# Nanobody Variants Against a DUF2188 Domain-Containing Protein

Target, a DUF2188 domain-containing protein: MKHIVKYTESERGWGGEIWYRGFDSEEEARAAVHDTNKNLPKDHVPDYYIQAKYDGVKDKVPEGYKF

Starting nanobody, numbered sequentially along the chain: EVQLVESGGGLVQPGGSLRLSCAASGRPLIYLSMAWYRQAPGKGRELVAGIDIDGDTDYADSVKGRFTISRDNAKNTLYLQMNSLRPEDTAVYYCVADNAGVYFLGRRNADDFDYWGQGTLVTVSS

All structures and binding outcomes described here are computed predictions, not measurements.

## CDR3 and CDR1 at the target's strand and helix

The first mutant combines A100Y and G101V in the binder's CDR3, and computed binding goes down sharply. In the starting design, A100 rests against target K53 and shares a backbone hydrogen bond with target Y54, while the G101 backbone bonds to target N37. The mutant cannot be placed reliably on the target. Such a close backbone approach probably leaves little room for bulk, though neither replacement can be blamed alone. The starting design remains the incumbent.

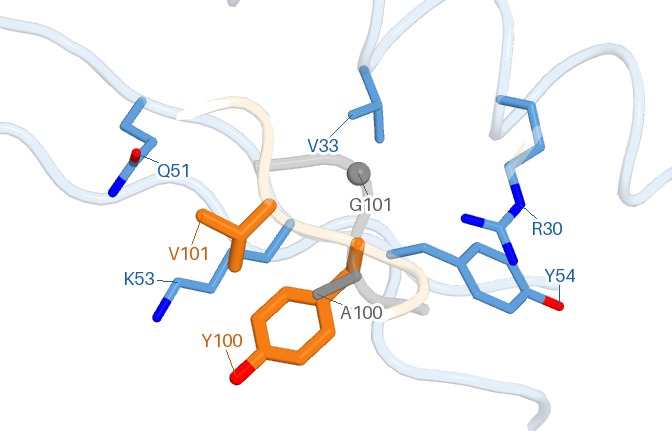
A100Y and G101V overlaid on the earlier pose, with old side chains in gray, new ones in orange and target R30, V33, Q51, K53 and Y54 in blue. Throughout, dashed lines are the polar contacts of just the one model drawn; a bond that most other predictions lack is treated as absent in the text.

L32F, in CDR1, is computed to be favorable. The leucine has no lasting contact with the target, whereas phenylalanine lies against target R30. An aromatic face suits arginine's flat, charged end, which may explain the gain. Binder R27 also settles against target E26, and binder N99 against target K53. This mutant becomes the incumbent.

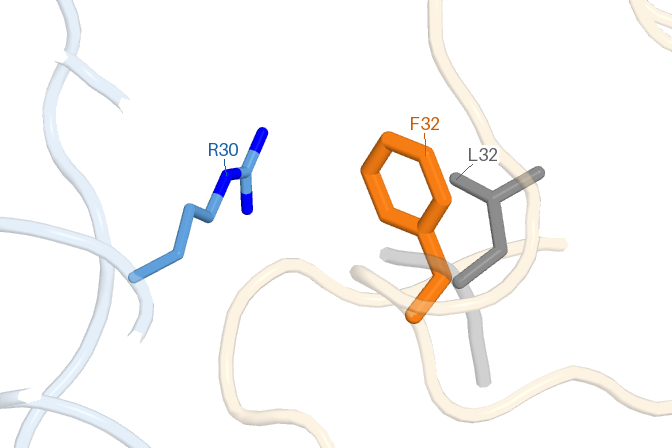
L32F beside target R30.

I30S, in the same loop, leaves computed binding essentially unchanged. Neither isoleucine nor serine touches the target consistently, so their difference in size and polarity appears to matter little here. The incumbent keeps I30.

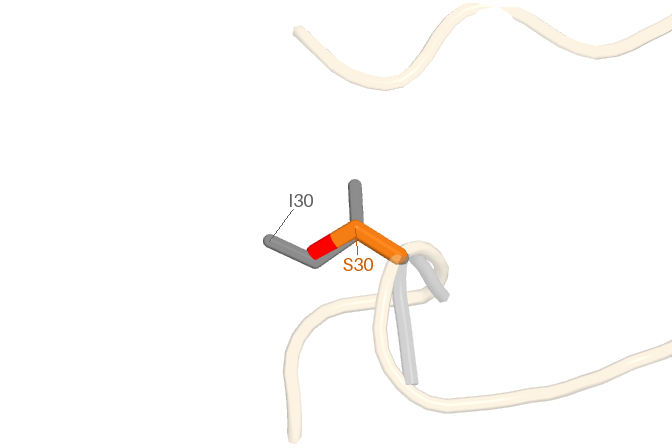
I30S, with no target residue near enough to be drawn.

The CDR3 replacement N99D is expected to hurt. Asparagine hydrogen-bonds to target R30 and lies against target K53 and Y54. Aspartate retains that packing and forms a salt bridge with R30. The new charge pair may not repay the cost of stripping water from a carboxylate, and N99 stays.

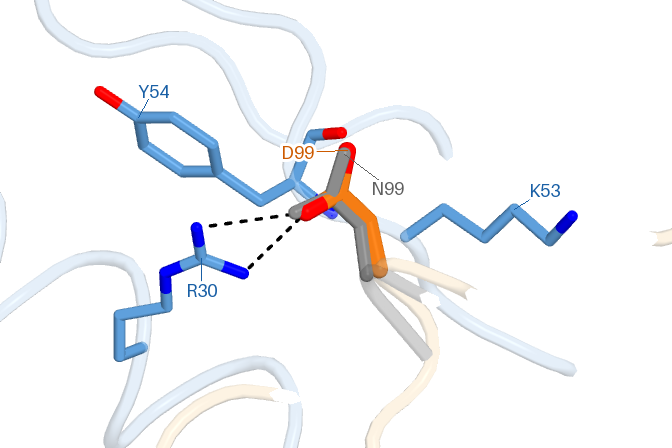
N99D among target R30, K53 and Y54.

With S33L in CDR1, computed binding goes up. Neither residue makes a steady target contact, so the effect is presumably indirect, perhaps through support of the neighboring loops. The backbone of binder Y103 gains a hydrogen bond to target K42, and binder F104 meets target N37. Meanwhile, K42 loses its salt bridge with binder D54 and its packing with binder D56. The incumbent now carries L32F and S33L.

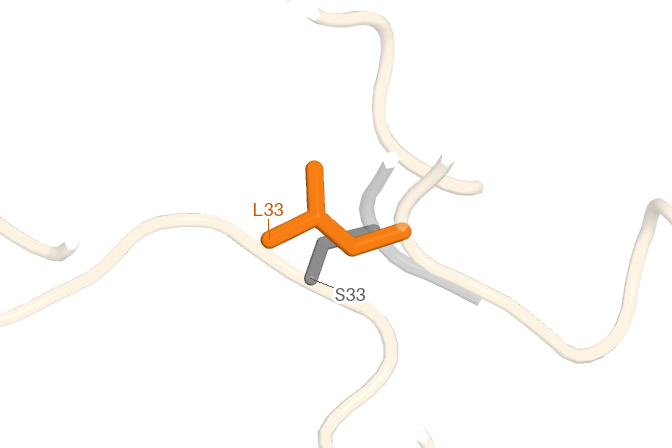
S33L, with no target residue within drawing range.

## Around the target's charged residues

Computed binding goes down with R27N in CDR1. Arginine lies along target E26 and forms a salt bridge with it, despite sitting near the like charge of target R30. The shorter, neutral asparagine avoids that repulsion but offers E26 only a hydrogen bond. Arginine's reach and charge seem worth their cost, and it is retained.

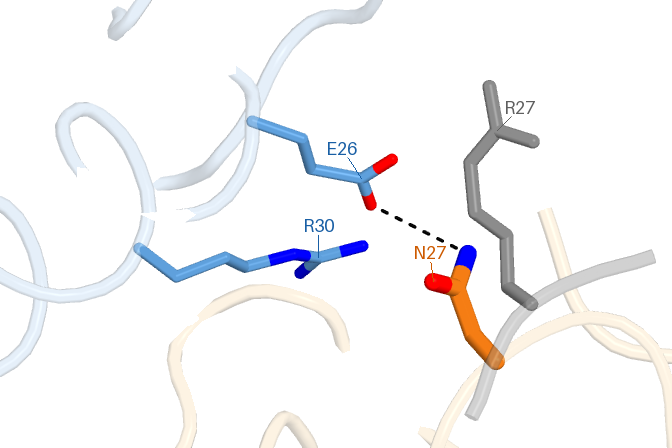
R27N with target E26 and R30.

R107Y, in CDR3, is computed to be unfavorable. It removes a positive charge near target K53 and adds packing and a hydrogen bond to target Q51. However, binder F104 shifts from target N37 toward V45, P46 and Y49, and hydrogen bonds vanish between binder N99 and target Y54 and between binder Y103 and target K42. The rearrangement may outweigh the local gains, so the incumbent stands.

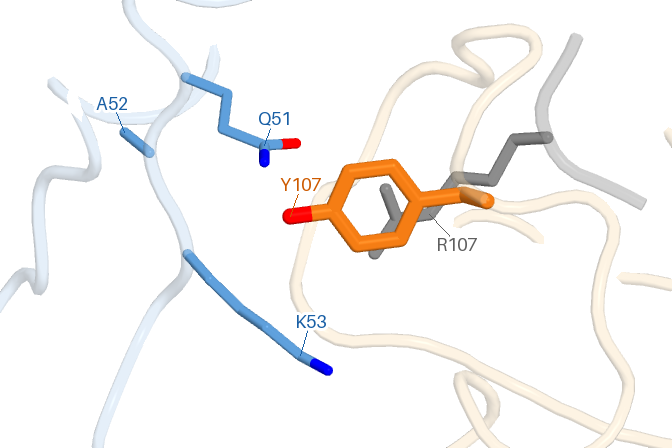
R107Y near target Q51, A52 and K53.

The next mutant carries D112P, which is expected to hurt. The backbone of D112, late in CDR3, hydrogen-bonds to target K53, whereas proline only grazes that residue. Binder G106 also loses its backbone pairing with target K42. Proline restricts backbone angles and has no amide hydrogen, so it plausibly distorts the loop. D112 is kept.

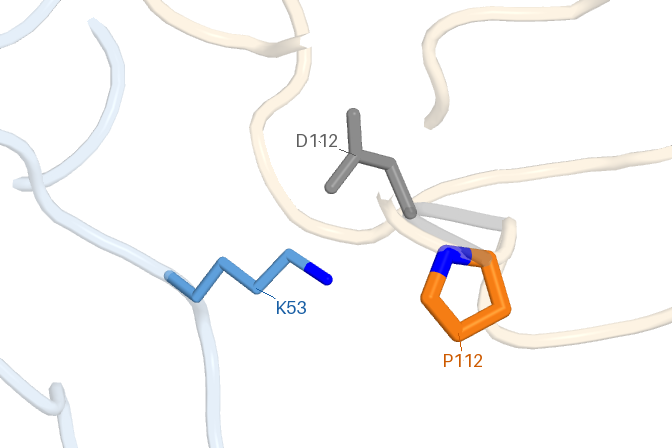
D112P next to target K53.

## The center of CDR3 and its neighboring loops

A100Q sends computed binding down steeply. Both residues make a backbone hydrogen bond to target N37, but only alanine nestles against target K53. Binder F104 also leaves target N37 and Q51, and binder Y103 loses its bond to target K42. This single replacement suggests that the site is too tight for a long side chain, in agreement with the earlier mutant containing A100Y. Alanine stays.

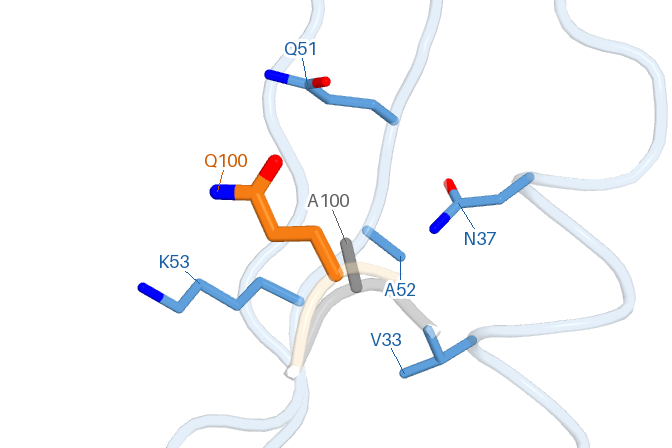
A100Q amid target V33, N37, Q51, A52 and K53.

Together, D98G and L105I are computed to be strongly unfavorable. In the incumbent, D98 forms a salt bridge with target K53, while L105 pairs backbones with target P41 and fits against target V45, P46 and Y49. The mutant has no dependable pose from which to read new contacts. Glycine removes the charge and isoleucine branches close to the backbone, so either could be responsible. Neither is carried forward.

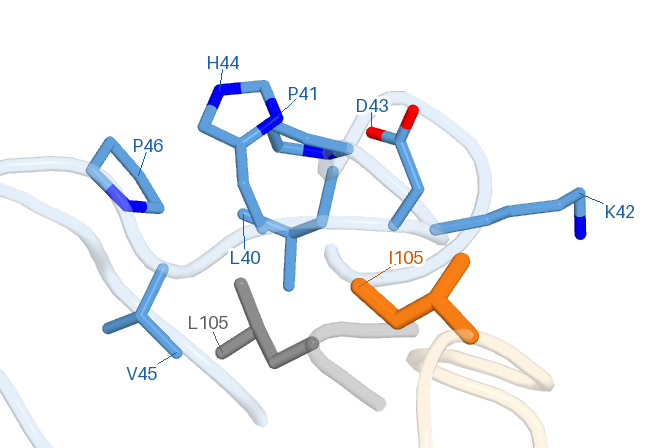
L105I overlaid on the earlier pose, alongside target residues L40 through P46.

Pairing Y31L in CDR1 with V102F in CDR3 is expected to hurt badly. Y31 lies across target E26 and R30, whereas leucine contacts only R30, adding a backbone hydrogen bond. Binder R27 and F32 lose their packing on these target residues too. F102 extends valine's contact with target N37 to K38 and K42, and binder F104 gains target V45 and P46, but the bond from binder Y103 to K42 goes. The added contacts apparently fail to compensate, although the replacements cannot be judged separately. The incumbent is unchanged.

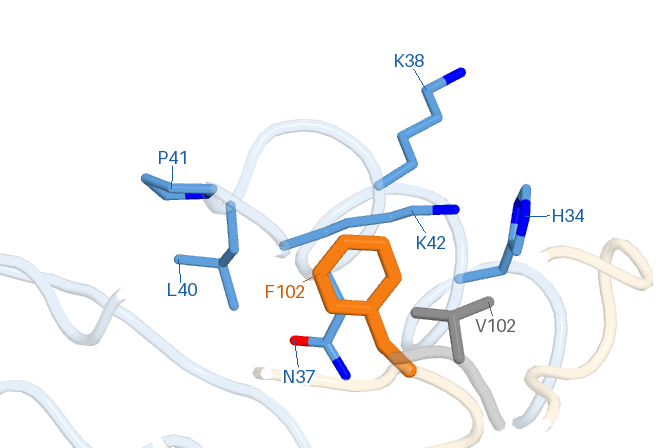
V102F with target H34, N37, K38, L40, P41 and K42.

When A100S accompanies Y103V, computed binding goes down. Serine preserves the backbone bond to target N37 but gives up alanine's packing on target K53. Valine touches target Q51 in place of tyrosine's backbone bond to target K42. Binder D54 and D56 regain contact with K42, while binder F104 shifts and L105 loses its backbone pairing with target P41. CDR3 seems to sit differently, through either replacement or both, and the pair is dropped.

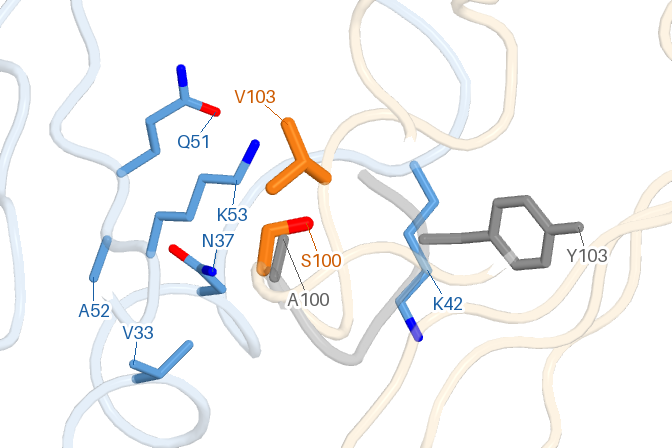
A100S and Y103V with target V33, N37, K42, Q51, A52 and K53.

In CDR2, I53E is computed to be unfavorable. Both side chains lean on target H34, and the only contact lost is the backbone bond from binder Y103 to target K42. The contacts explain little here, though a charged group may be costly where a hydrophobic one sat. I53 remains.

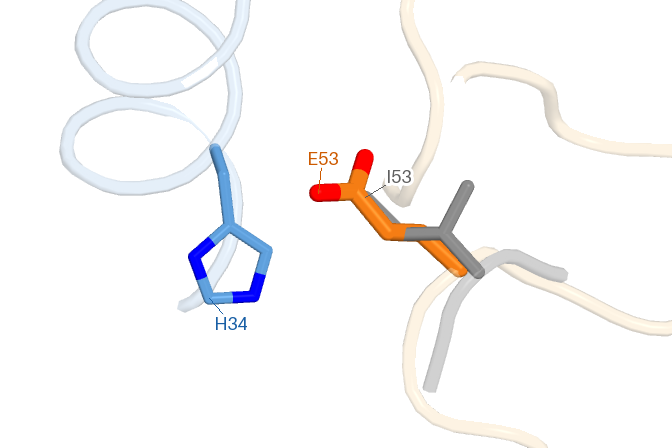
I53E against target H34.

## CDR3 along the target's loop

The double replacement Y103W and L105F is expected to help. Tryptophan only brushes target K42, giving up the backbone bond there, which therefore appears dispensable. F105 keeps leucine's backbone pairing with target P41 and its packing on V45, P46 and Y49, and it also reaches target L40. Fuller coverage of this hydrophobic patch is a plausible explanation, but neither replacement is tested alone. Both join the incumbent.

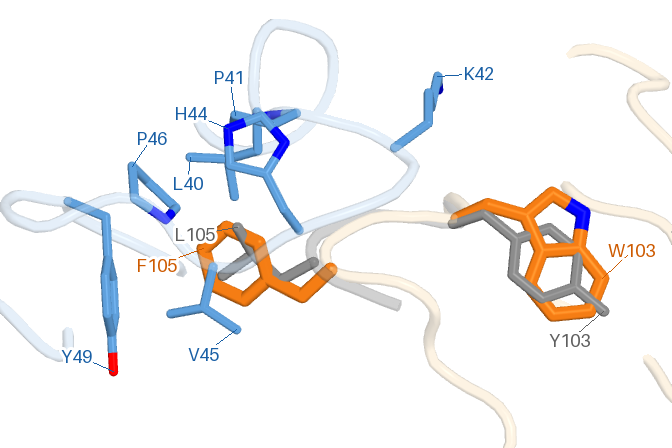
Y103W and L105F beside target L40, P41, K42, H44, V45, P46 and Y49.

F105Y adds a hydroxyl to that ring, and computed binding goes down. Tyrosine retains phenylalanine's contacts and also touches target H44, while binder A100 loses its packing on target K53. The polar group may be poorly accommodated in a largely nonpolar patch, or it may nudge the loop. The incumbent keeps F105.

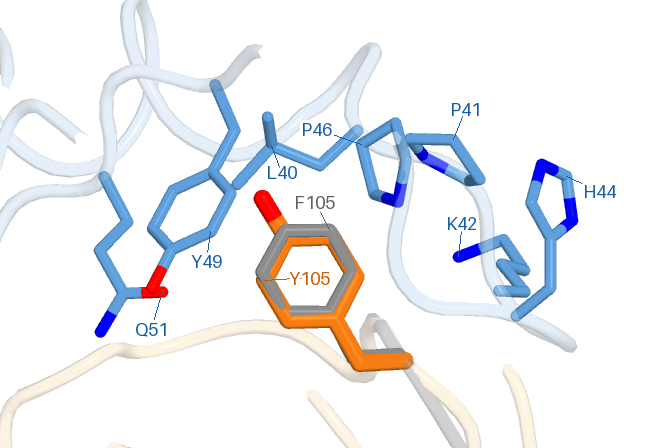
F105Y among target L40, P41, K42, H44, P46, Y49 and Q51.

## The helix face at target R30 and H34

N99D, now made in the current incumbent, is computed to be strongly unfavorable. Here asparagine hydrogen-bonds to both target R30 and the backbone of target Y54. Aspartate forms a salt bridge with R30 and lies against target K53 and Y54, but loses the backbone bond, perhaps because its side chain cannot donate a hydrogen. Binder A100 and D112 lose their contacts with K53 as well. The predictions prefer the neutral amide in both backgrounds, and it stays.

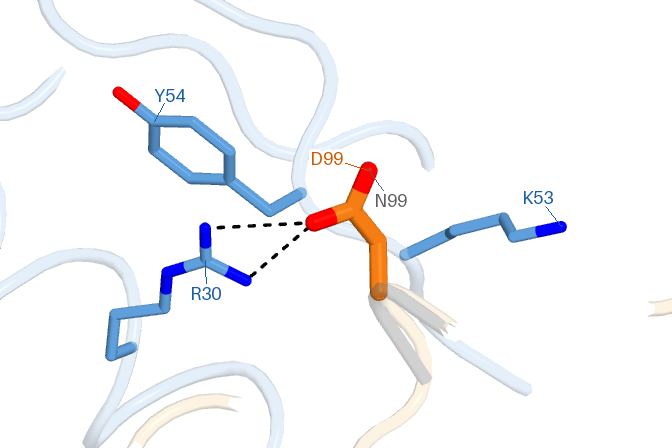
N99D with target R30, K53 and Y54.

A mutant with F32Y in CDR1 and D54K in CDR2 is expected to hurt binding. Tyrosine still rests on target R30 and adds a hydrogen bond to it. Lysine still touches target H34, but forfeits aspartate's hydrogen bond and brings a positive charge near target K42. Repulsion is a reasonable suspect, although the pairing leaves the effect of F32Y unknown. Neither replacement is kept.

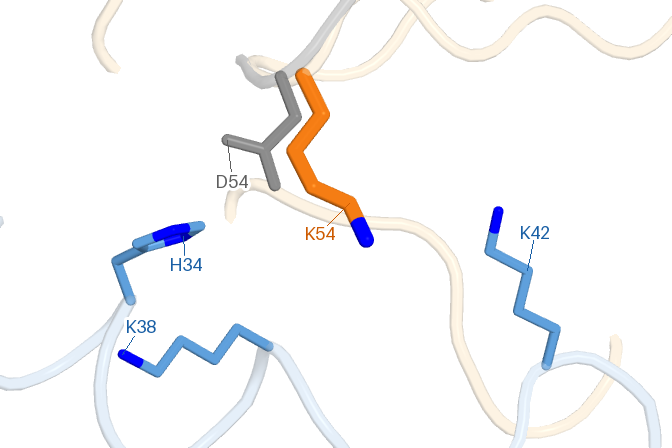
D54K near target H34, K38 and K42.

With Y31G, computed binding goes down. The tyrosine ring covers target E26 and R30, whereas glycine offers only a backbone hydrogen bond to R30. Binder R27 also stops packing against E26, as in the mutant containing Y31L. The ring probably both supplies contact surface and steadies CDR1, and it is retained.

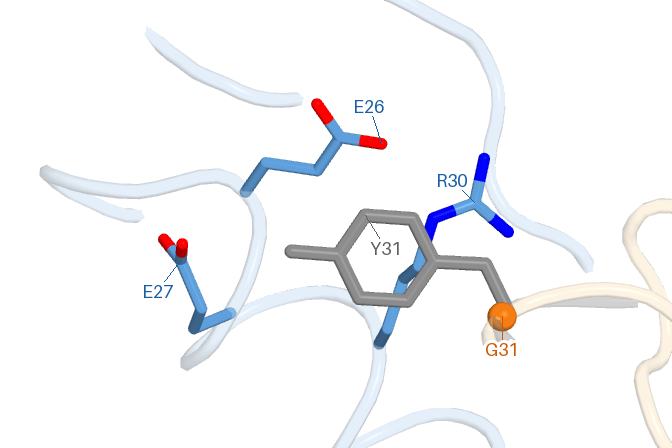
Y31G beside target E26, E27 and R30.

## The whole interface

The best design overall carries L32F, S33L, Y103W and L105F. Its computed binding is far above that of the starting nanobody, and its interface is predicted with confidence.

Final sequence: EVQLVESGGGLVQPGGSLRLSCAASGRPLIYFLMAWYRQAPGKGRELVAGIDIDGDTDYADSVKGRFTISRDNAKNTLYLQMNSLRPEDTAVYYCVADNAGVWFFGRRNADDFDYWGQGTLVTVSS

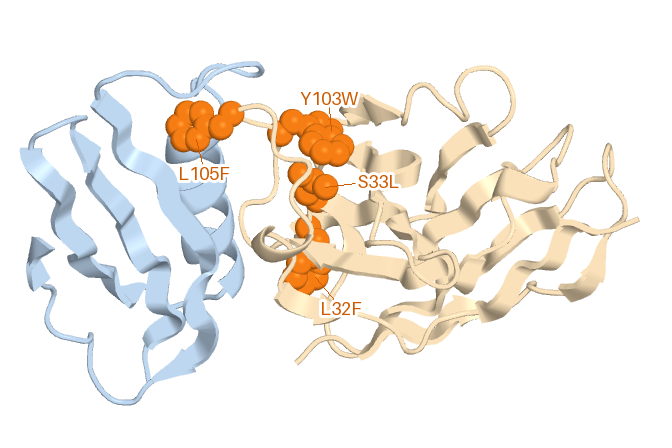
The final complex, with the target in pale blue, the binder in pale orange and side chains that differ from the start as orange spheres.

On the target's helix, the predictions favor a long, positive side chain at binder position 27 to pair with target E26, and aromatic rings at 31 and 32 against target R30. At target H34, they favor the binder's hydrophobic I53 and hydrogen-bonding D54. Leucine at binder position 33 is expected to help without steadily touching the target.

At the target's strand, the favored binder has a small alanine at 100 and a neutral asparagine at 99, which links target R30 and Y54. Binder D98 and D114 supply negative charges for target K53, and binder V102 and F104 lie against target N37. Along the target's loop, phenylalanine at 105, accompanied by W103, covers target L40, V45, P46 and nearby Y49, while binder F105 and G106 pair backbones with target P41 and K42.

The predictions argue against bulk at binder position 100, negative charge at 53 or 99, a ring hydroxyl at 105, tyrosine at 107, proline at 112 and loss of the ring at 31. They also caution against judging a replacement by a new salt bridge or hydrogen bond alone, since its effect on the surrounding loop can matter more.